The target is a DUF1488 family protein from Caballeronia. Its site combines a helical face with a neighbouring strand and loops, and the binder is an antibody Fv.

Target sequence: MSADQRGVTFVLASKYGSVECTILRATLEACFWLPPNADDAKTLKIFHDGADRIQAIALRKLLAHPAARLELTTADFLRG

Starting design: VH: QVQLVESGPGRVKPSQTLSLTCTVSGDSVSNSDYLWNWIRQPAGKELEWIGRILASGRTYYNPSLKSRVTISVDRSKNEFSLTLNSVTAADTAVYFCGREGGDGYFDYWGQGTLVTVSS VL: AIQMTQSPSTLSASVGDRVTITCRASQDIYGFLAWYQQKPGKAPKLLIYDASTLQSGVPTRFSGSGSGTEFTLTISSLQPDDFASYYCQQVVLQDTFGRGTKVEIK

Predicted complex (target, then binder):
Amino acid sequence: MSADQRGVTFVLASKYGSVECTILRATLEACFWLPPNADDAKTLKIFHDGADRIQAIALRKLLAHPAARLELTTADFLRG
Amino acid sequence: QVQLVESGPGRVKPSQTLSLTCTVSGDSVSNSDYLWNWIRQPAGKELEWIGRILASGRTYYNPSLKSRVTISVDRSKNEFSLTLNSVTAADTAVYFCGREGGDGYFDYWGQGTLVTVSS
Amino acid sequence: AIQMTQSPSTLSASVGDRVTITCRASQDIYGFLAWYQQKPGKAPKLLIYDASTLQSGVPTRFSGSGSGTEFTLTISSLQPDDFASYYCQQVVLQDTFGRGTKVEIK
């Protein structure tokens, strides 16, 4: 997995194969408390702290609509 | 409503090919929202997933059976089929077909058909 | 493959009892777990999906809970129609099922 200006990119394994997923910086900022202008190291730490929830949401999205790659936006992370 | 019905011979000799057909009503095997599965259950044992076919024709198979299994679809008859080659007594089981939703769960199952592998 | 360990294998209970069945996954499946009911000679019937969501038409005495690797099916007050075998299933990787729990009349 890697972080860049767009977000964090990781591989998700599923019963339909492996797909490349990106969670956007804006999503990490809005839903996981990433500070604005955080560097890649801090971005990866925030991703790792939230990885269980991020991977669960990515898997839900993939199972609903199989695709070659996924992008995780704020809309994917609903708060009750 | 949606109904799945398995059909095929109840007895197959060792080393022969097991062939089953699932007839679908109330939905279409061409419906891209669903995947079409085969599952089996040996007497008194756990359910074992065999494989699935998508409306596109793409298949996924249980690695333990992959070398012997083929799943296909007949859109004109609204059916999908299972072929299992080189059967042994270990392949004796009740065979079910199942509809898989996009969320990955099997919401409709057939009643099952017993296939006995014996000389 | 993800192994599903289900317990107990057999459970004796009376009408009106609270019944609890557990299922453990060999790795994190988040909440992607189903519970099925199967009566002799019949197809499995989906009871619960996503660990805790009741399938349409399933009585509210059935409930599911858990996340990660540990999951529970509960029948709050056992009815005569509930004597059956129950199976869990994970849907994250290659579909695998628990070995089942047979709920028998005491």

Binder residues carry H: for the heavy chain or L: for the light chain and are numbered sequentially along each; unprefixed residues belong to the target. The helical face runs from Asp52 to Ala64, with Pro66 just beyond, while Ala13 and Ser14 lead into a loop bearing Lys15 and Tyr16. All structures and effects described here are computed, and none has been confirmed by experiment. Each variant is compared with the template, the best design so far.

The first variant combines H:Glu100Gln with L:Asp50Asn and is predicted to bind far more weakly than the starting design. In the template, H:Glu100 forms a salt bridge with Lys15 and a hydrogen bond with Tyr16, while L:Asp50 pairs with Arg60. The amides keep roughly the same shape but lack the charge, which suggests that at least one of these ion pairs matters. The variant cannot be placed reliably, so its own contacts are unknown.

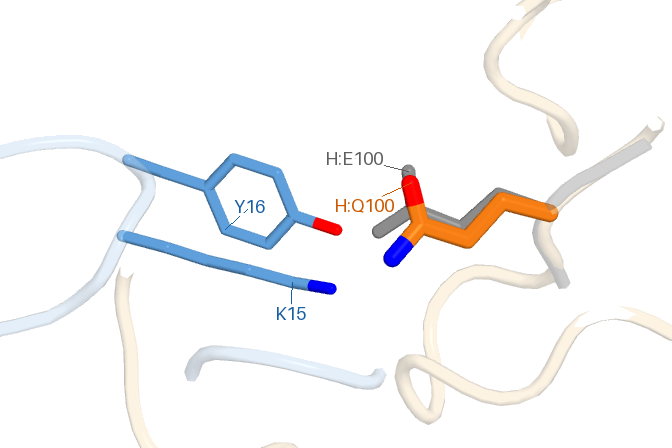
H:Glu100Gln overlaid on the template's pose, with the old side chain in gray, the new one in orange, and target Lys15 and Tyr16 in blue. Here and below, any dashes link polar atoms that lie close in one sampled model; the text follows the consensus of the predictions, so the two can differ.

H:Arg52Asp with H:Asp103Gly underperforms in silico. H:Arg52 puts a positive charge near Lys15, so an acid might seem more suitable, but it also rests against Lys15 and Tyr16. A short aspartate may be unable to supply that packing. H:Asp103 only grazes Arg60 and Leu63, though glycine could loosen its loop. No dependable binding geometry emerges to test either idea.

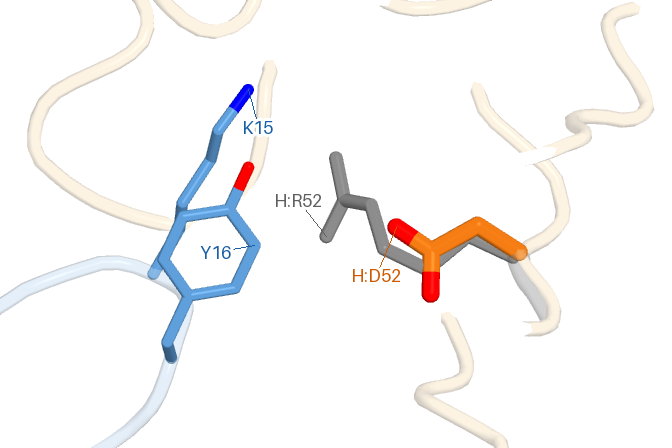
H:Arg52Asp beside Lys15 and Tyr16, superimposed on the template's pose.

Pairing L:Val91Glu with L:Val92His gives much weaker predicted binding and an uncertain orientation. The backbone of L:Val92 originally hydrogen-bonds to that of Lys15, and the residue sits against Leu59, while L:Val91 lightly meets Lys15 and Leu63. Larger, polar side chains probably fit poorly beside these leucines and may displace the backbone.

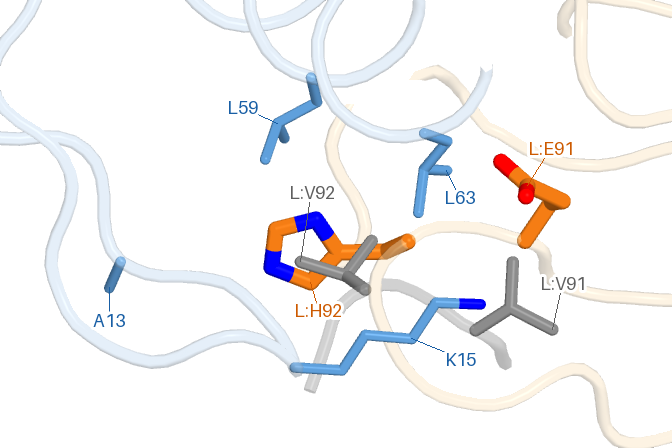
L:Val92His and L:Val91Glu with Ala13, Lys15, Leu59 and Leu63.

The variant carrying L:Val91Ala and L:Leu93Trp underperforms severely in silico. L:Leu93 lies against the strand at Ala13 and Ser14, where an indole may be too bulky, and alanine at L:91 could leave the binder's loop less well supported. Both explanations are tentative, since no credible complex is obtained.

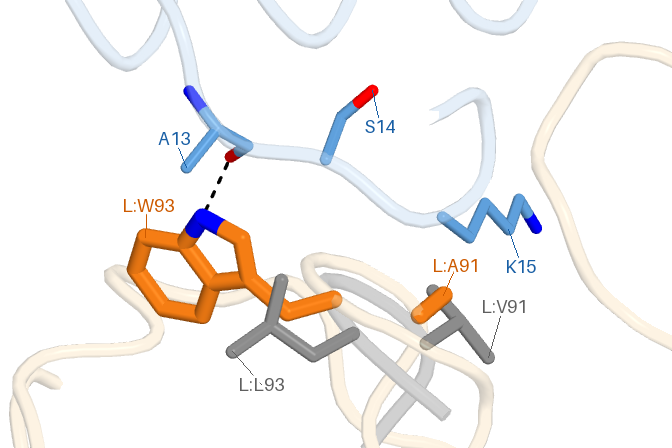
L:Leu93Trp and L:Val91Ala near Ala13, Ser14 and Lys15.

With the single replacement L:Asp28Leu, the Fv is predicted to bind more tightly, and this variant becomes the template. The aspartate sits close to another acid, Asp52, whereas the neutral leucine just brushes it. Relief of charge repulsion is therefore a likelier cause than new hydrophobic contact. Elsewhere, L:Asp95 loses its packing against Lys15 but keeps the salt bridge.

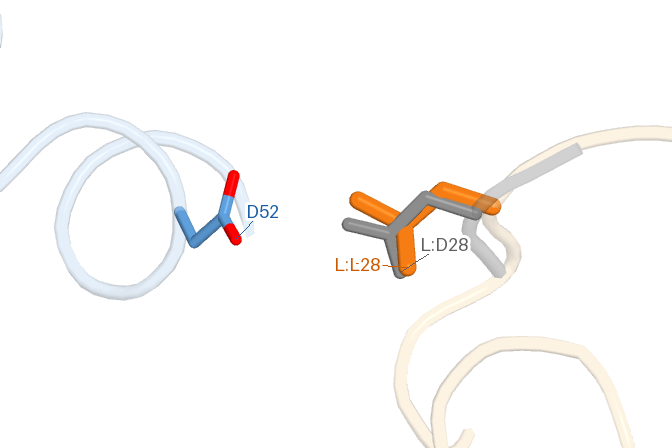
L:Asp28Leu next to Asp52.

L:Asp95Tyr, also made alone, is predicted to bind far more weakly. It removes the acid that pairs with Lys15, and the Fv no longer finds a well-defined position. The lost salt bridge is a plausible cause, although the bulk of the ring may contribute.

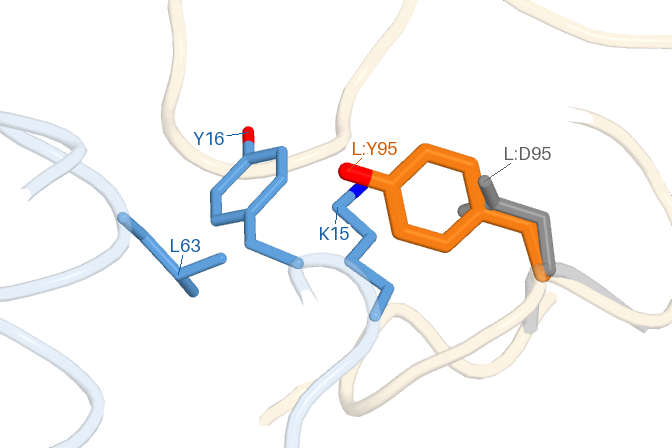
L:Asp95Tyr laid over the template's pose, with Lys15, Tyr16 and Leu63.

The replacement L:Tyr30Ser underperforms in silico. The tyrosine hydrogen-bonds to Gln55 and spreads across Gln55, Ala56 and Leu59, while serine makes only glancing contact with Asp52 and Ala56. L:Asp95 regains its packing on Lys15, but this apparently cannot compensate for uncovering the helix.

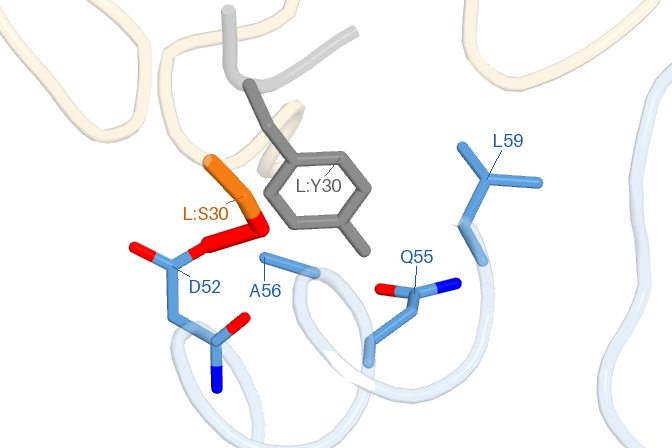
L:Tyr30Ser opposite Asp52, Gln55, Ala56 and Leu59.

When H:Gly102Ala accompanies L:Tyr30Gln, predicted binding is much weaker. Glutamine can form hydrogen bonds but lacks the flat ring that tyrosine lays on the helix. H:Gly102 makes a main-chain hydrogen bond with the backbone of Ala64, which an added methyl group might disturb. The modelled arrangement is too uncertain to show what happens at either position.

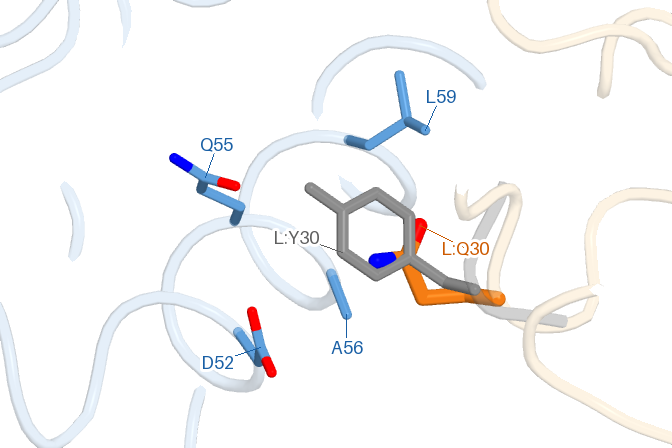
L:Tyr30Gln with Asp52, Gln55, Ala56 and Leu59.

H:Glu100Gln together with L:Asp95Glu underperforms by a wide margin in silico, yielding no trustworthy placement. Both original acids form salt bridges with Lys15; here one is neutralised and the other lengthened. As in the earlier variants at these positions, the lysine appears to need both the charge and the positioning of its partners, though the two replacements cannot be judged separately.

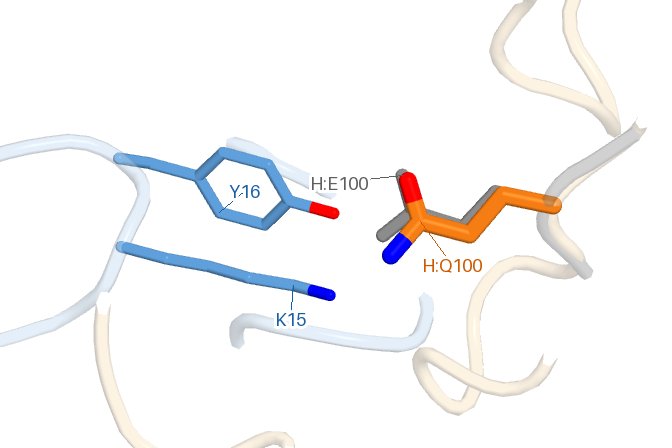
H:Glu100Gln near Lys15 and Tyr16, mapped onto the template's pose.

The combination of H:Asn31Ser and H:Tyr60Asn outperforms the template in silico, and both replacements are carried forward with L:Asp28Leu. Position H:31 has no stable target contact before or after. H:Tyr60 leans on Tyr16, whereas asparagine only skims Lys15 and Tyr16. Meanwhile, H:Arg52 gains a hydrogen bond to the Lys15 backbone, H:Arg58 gains one to the Tyr16 backbone, and L:Asp95 again packs against Lys15. A smaller residue at H:60 may let the arginines approach the target loop, although neither replacement is tested alone.

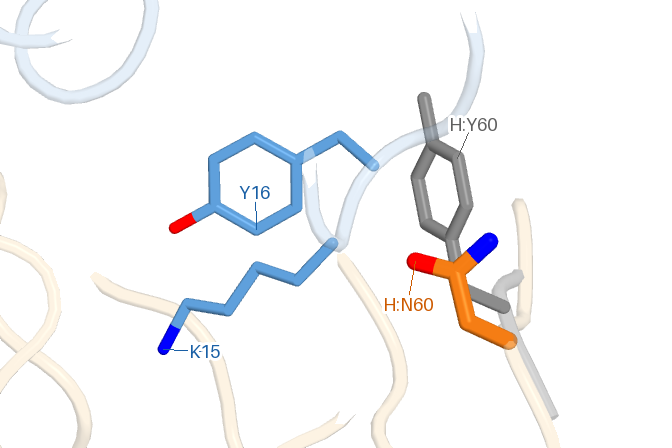
H:Tyr60Asn beside Lys15 and Tyr16.

A variant with H:Leu35Phe and H:Gly104Leu is predicted to bind far more weakly. In the template, H:Leu35 contacts Tyr16 and the backbone of H:Gly104 hydrogen-bonds to Lys15. Enlarging both residues probably crowds the space around this target loop, but no reliable structure is available to show a clash.

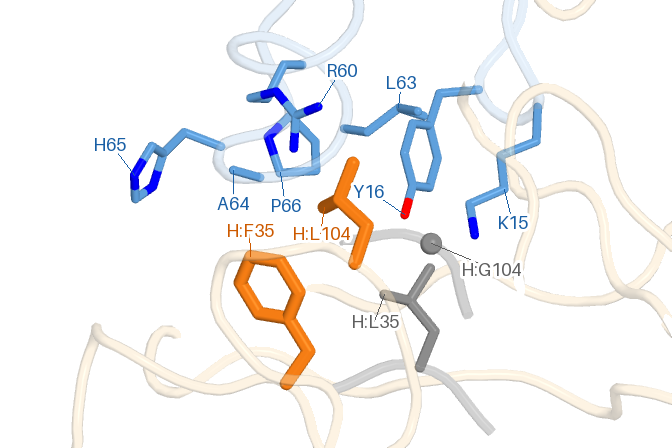
H:Gly104Leu and H:Leu35Phe among Lys15, Tyr16, Arg60, Leu63, Ala64, His65 and Pro66.

Introducing H:Gly104Ala and L:Leu93Ile weakens predicted binding. Locally, little is lost: isoleucine still covers Ala13 and Ser14, and alanine keeps the backbone hydrogen bond to Lys15 while adding contact with Leu63. However, the main-chain bond between H:Gly102 and Ala64 disappears. The methyl group may shift the heavy-chain loop and cost more than it adds, though an effect of the isoleucine cannot be excluded.

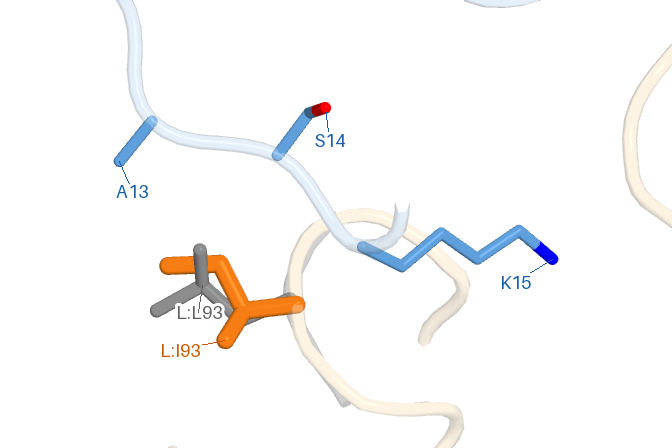
L:Leu93Ile alongside Ala13, Ser14 and Lys15.

H:Gly104Leu paired with L:Val91Trp greatly underperforms in silico, and its binding mode is unresolved. H:Gly104 and L:Val91 both border Lys15, the valine making only faint contact with it and with Leu63. Faint contact need not mean spare room, and these large side chains may keep the lysine from its acidic partners.

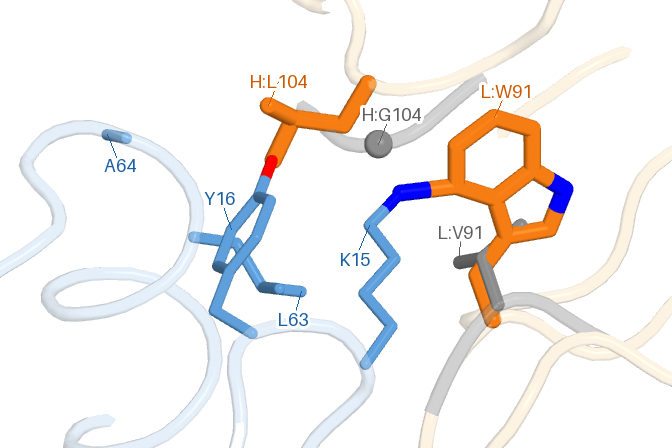
H:Gly104Leu and L:Val91Trp with Lys15, Tyr16, Leu63 and Ala64.

For H:Phe106Tyr with L:Leu93His, the prediction is much weaker binding. H:Phe106 scarcely reaches Lys15, and the added hydroxyl might disturb the lysine's surroundings. Histidine puts a polar ring where leucine meets Ala13 and Ser14. Without a convincing model of the complex, the contacts cannot say which matters more.

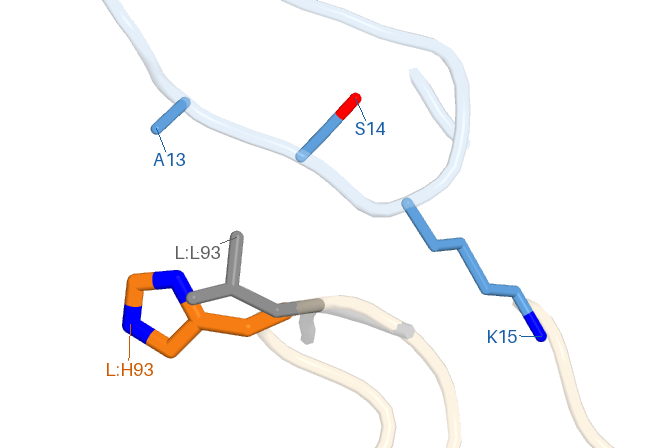
L:Leu93His superimposed on the template's pose, with Ala13, Ser14 and Lys15.

The variant bearing H:Leu35Ile and H:Ser56Gly is predicted to bind more tightly, and both replacements are kept. Isoleucine rests against Tyr16 as leucine does, and neither residue at H:56 holds a consistent contact with the target. The contacts at these positions do not explain the gain.

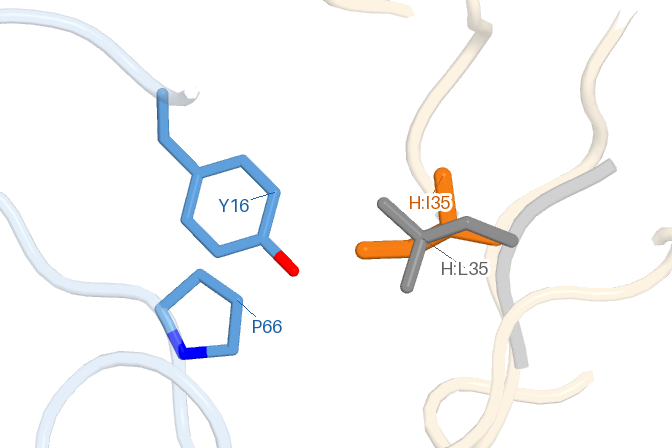
H:Leu35Ile with Tyr16 and Pro66.

This variant is the best design overall and far outperforms the starting Fv in silico. It carries H:Asn31Ser, H:Leu35Ile, H:Ser56Gly, H:Tyr60Asn and L:Asp28Leu. In its confidently predicted interface, H:Asn60 sits against Tyr16 and H:Leu54 against Pro66.

Final design: VH: QVQLVESGPGRVKPSQTLSLTCTVSGDSVSSSDYIWNWIRQPAGKELEWIGRILAGGRTNYNPSLKSRVTISVDRSKNEFSLTLNSVTAADTAVYFCGREGGDGYFDYWGQGTLVTVSS VL: AIQMTQSPSTLSASVGDRVTITCRASQLIYGFLAWYQQKPGKAPKLLIYDASTLQSGVPTRFSGSGSGTEFTLTISSLQPDDFASYYCQQVVLQDTFGRGTKVEIK

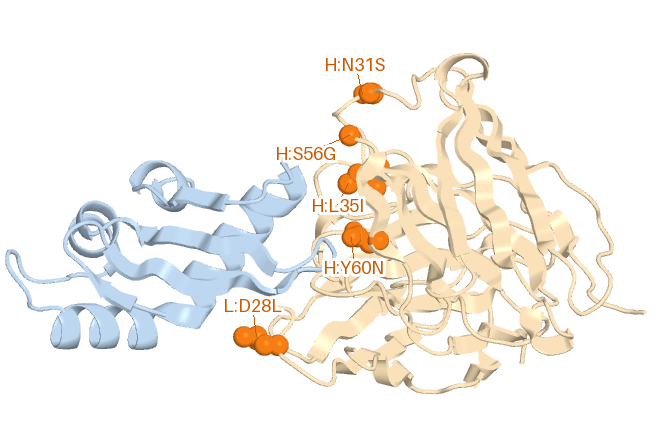
The whole final complex, with the target in pale blue, the binder in pale orange and the side chains that differ from the start as orange spheres.

The predictions favor a binder that encloses Lys15 and Tyr16. Acids at H:100 and L:95 pair with the lysine, the backbones of H:Gly104 and L:Val92 hydrogen-bond to it, and arginines at H:52 and H:58 hold the target loop's main chain. Aliphatic side chains suit H:35 against Tyr16 and L:93 against the strand. Along the helix, the favored arrangement has aromatic rings at L:Tyr30 and L:Phe32, the latter covering Ala56, Leu59, Arg60 and Leu63. It also has an acid at L:50 facing Arg60, glycine at H:102 beside Ala64, and a neutral residue at L:28 near Asp52.

The predictions argue against placing an acid beside Asp52, removing the acidic partners of Lys15, or trading L:Tyr30 for a small residue. Less certainly, because the evidence comes from paired replacements, they also discourage enlarging the glycines at H:102 and H:104 or putting bulky or polar side chains at L:91 to L:93.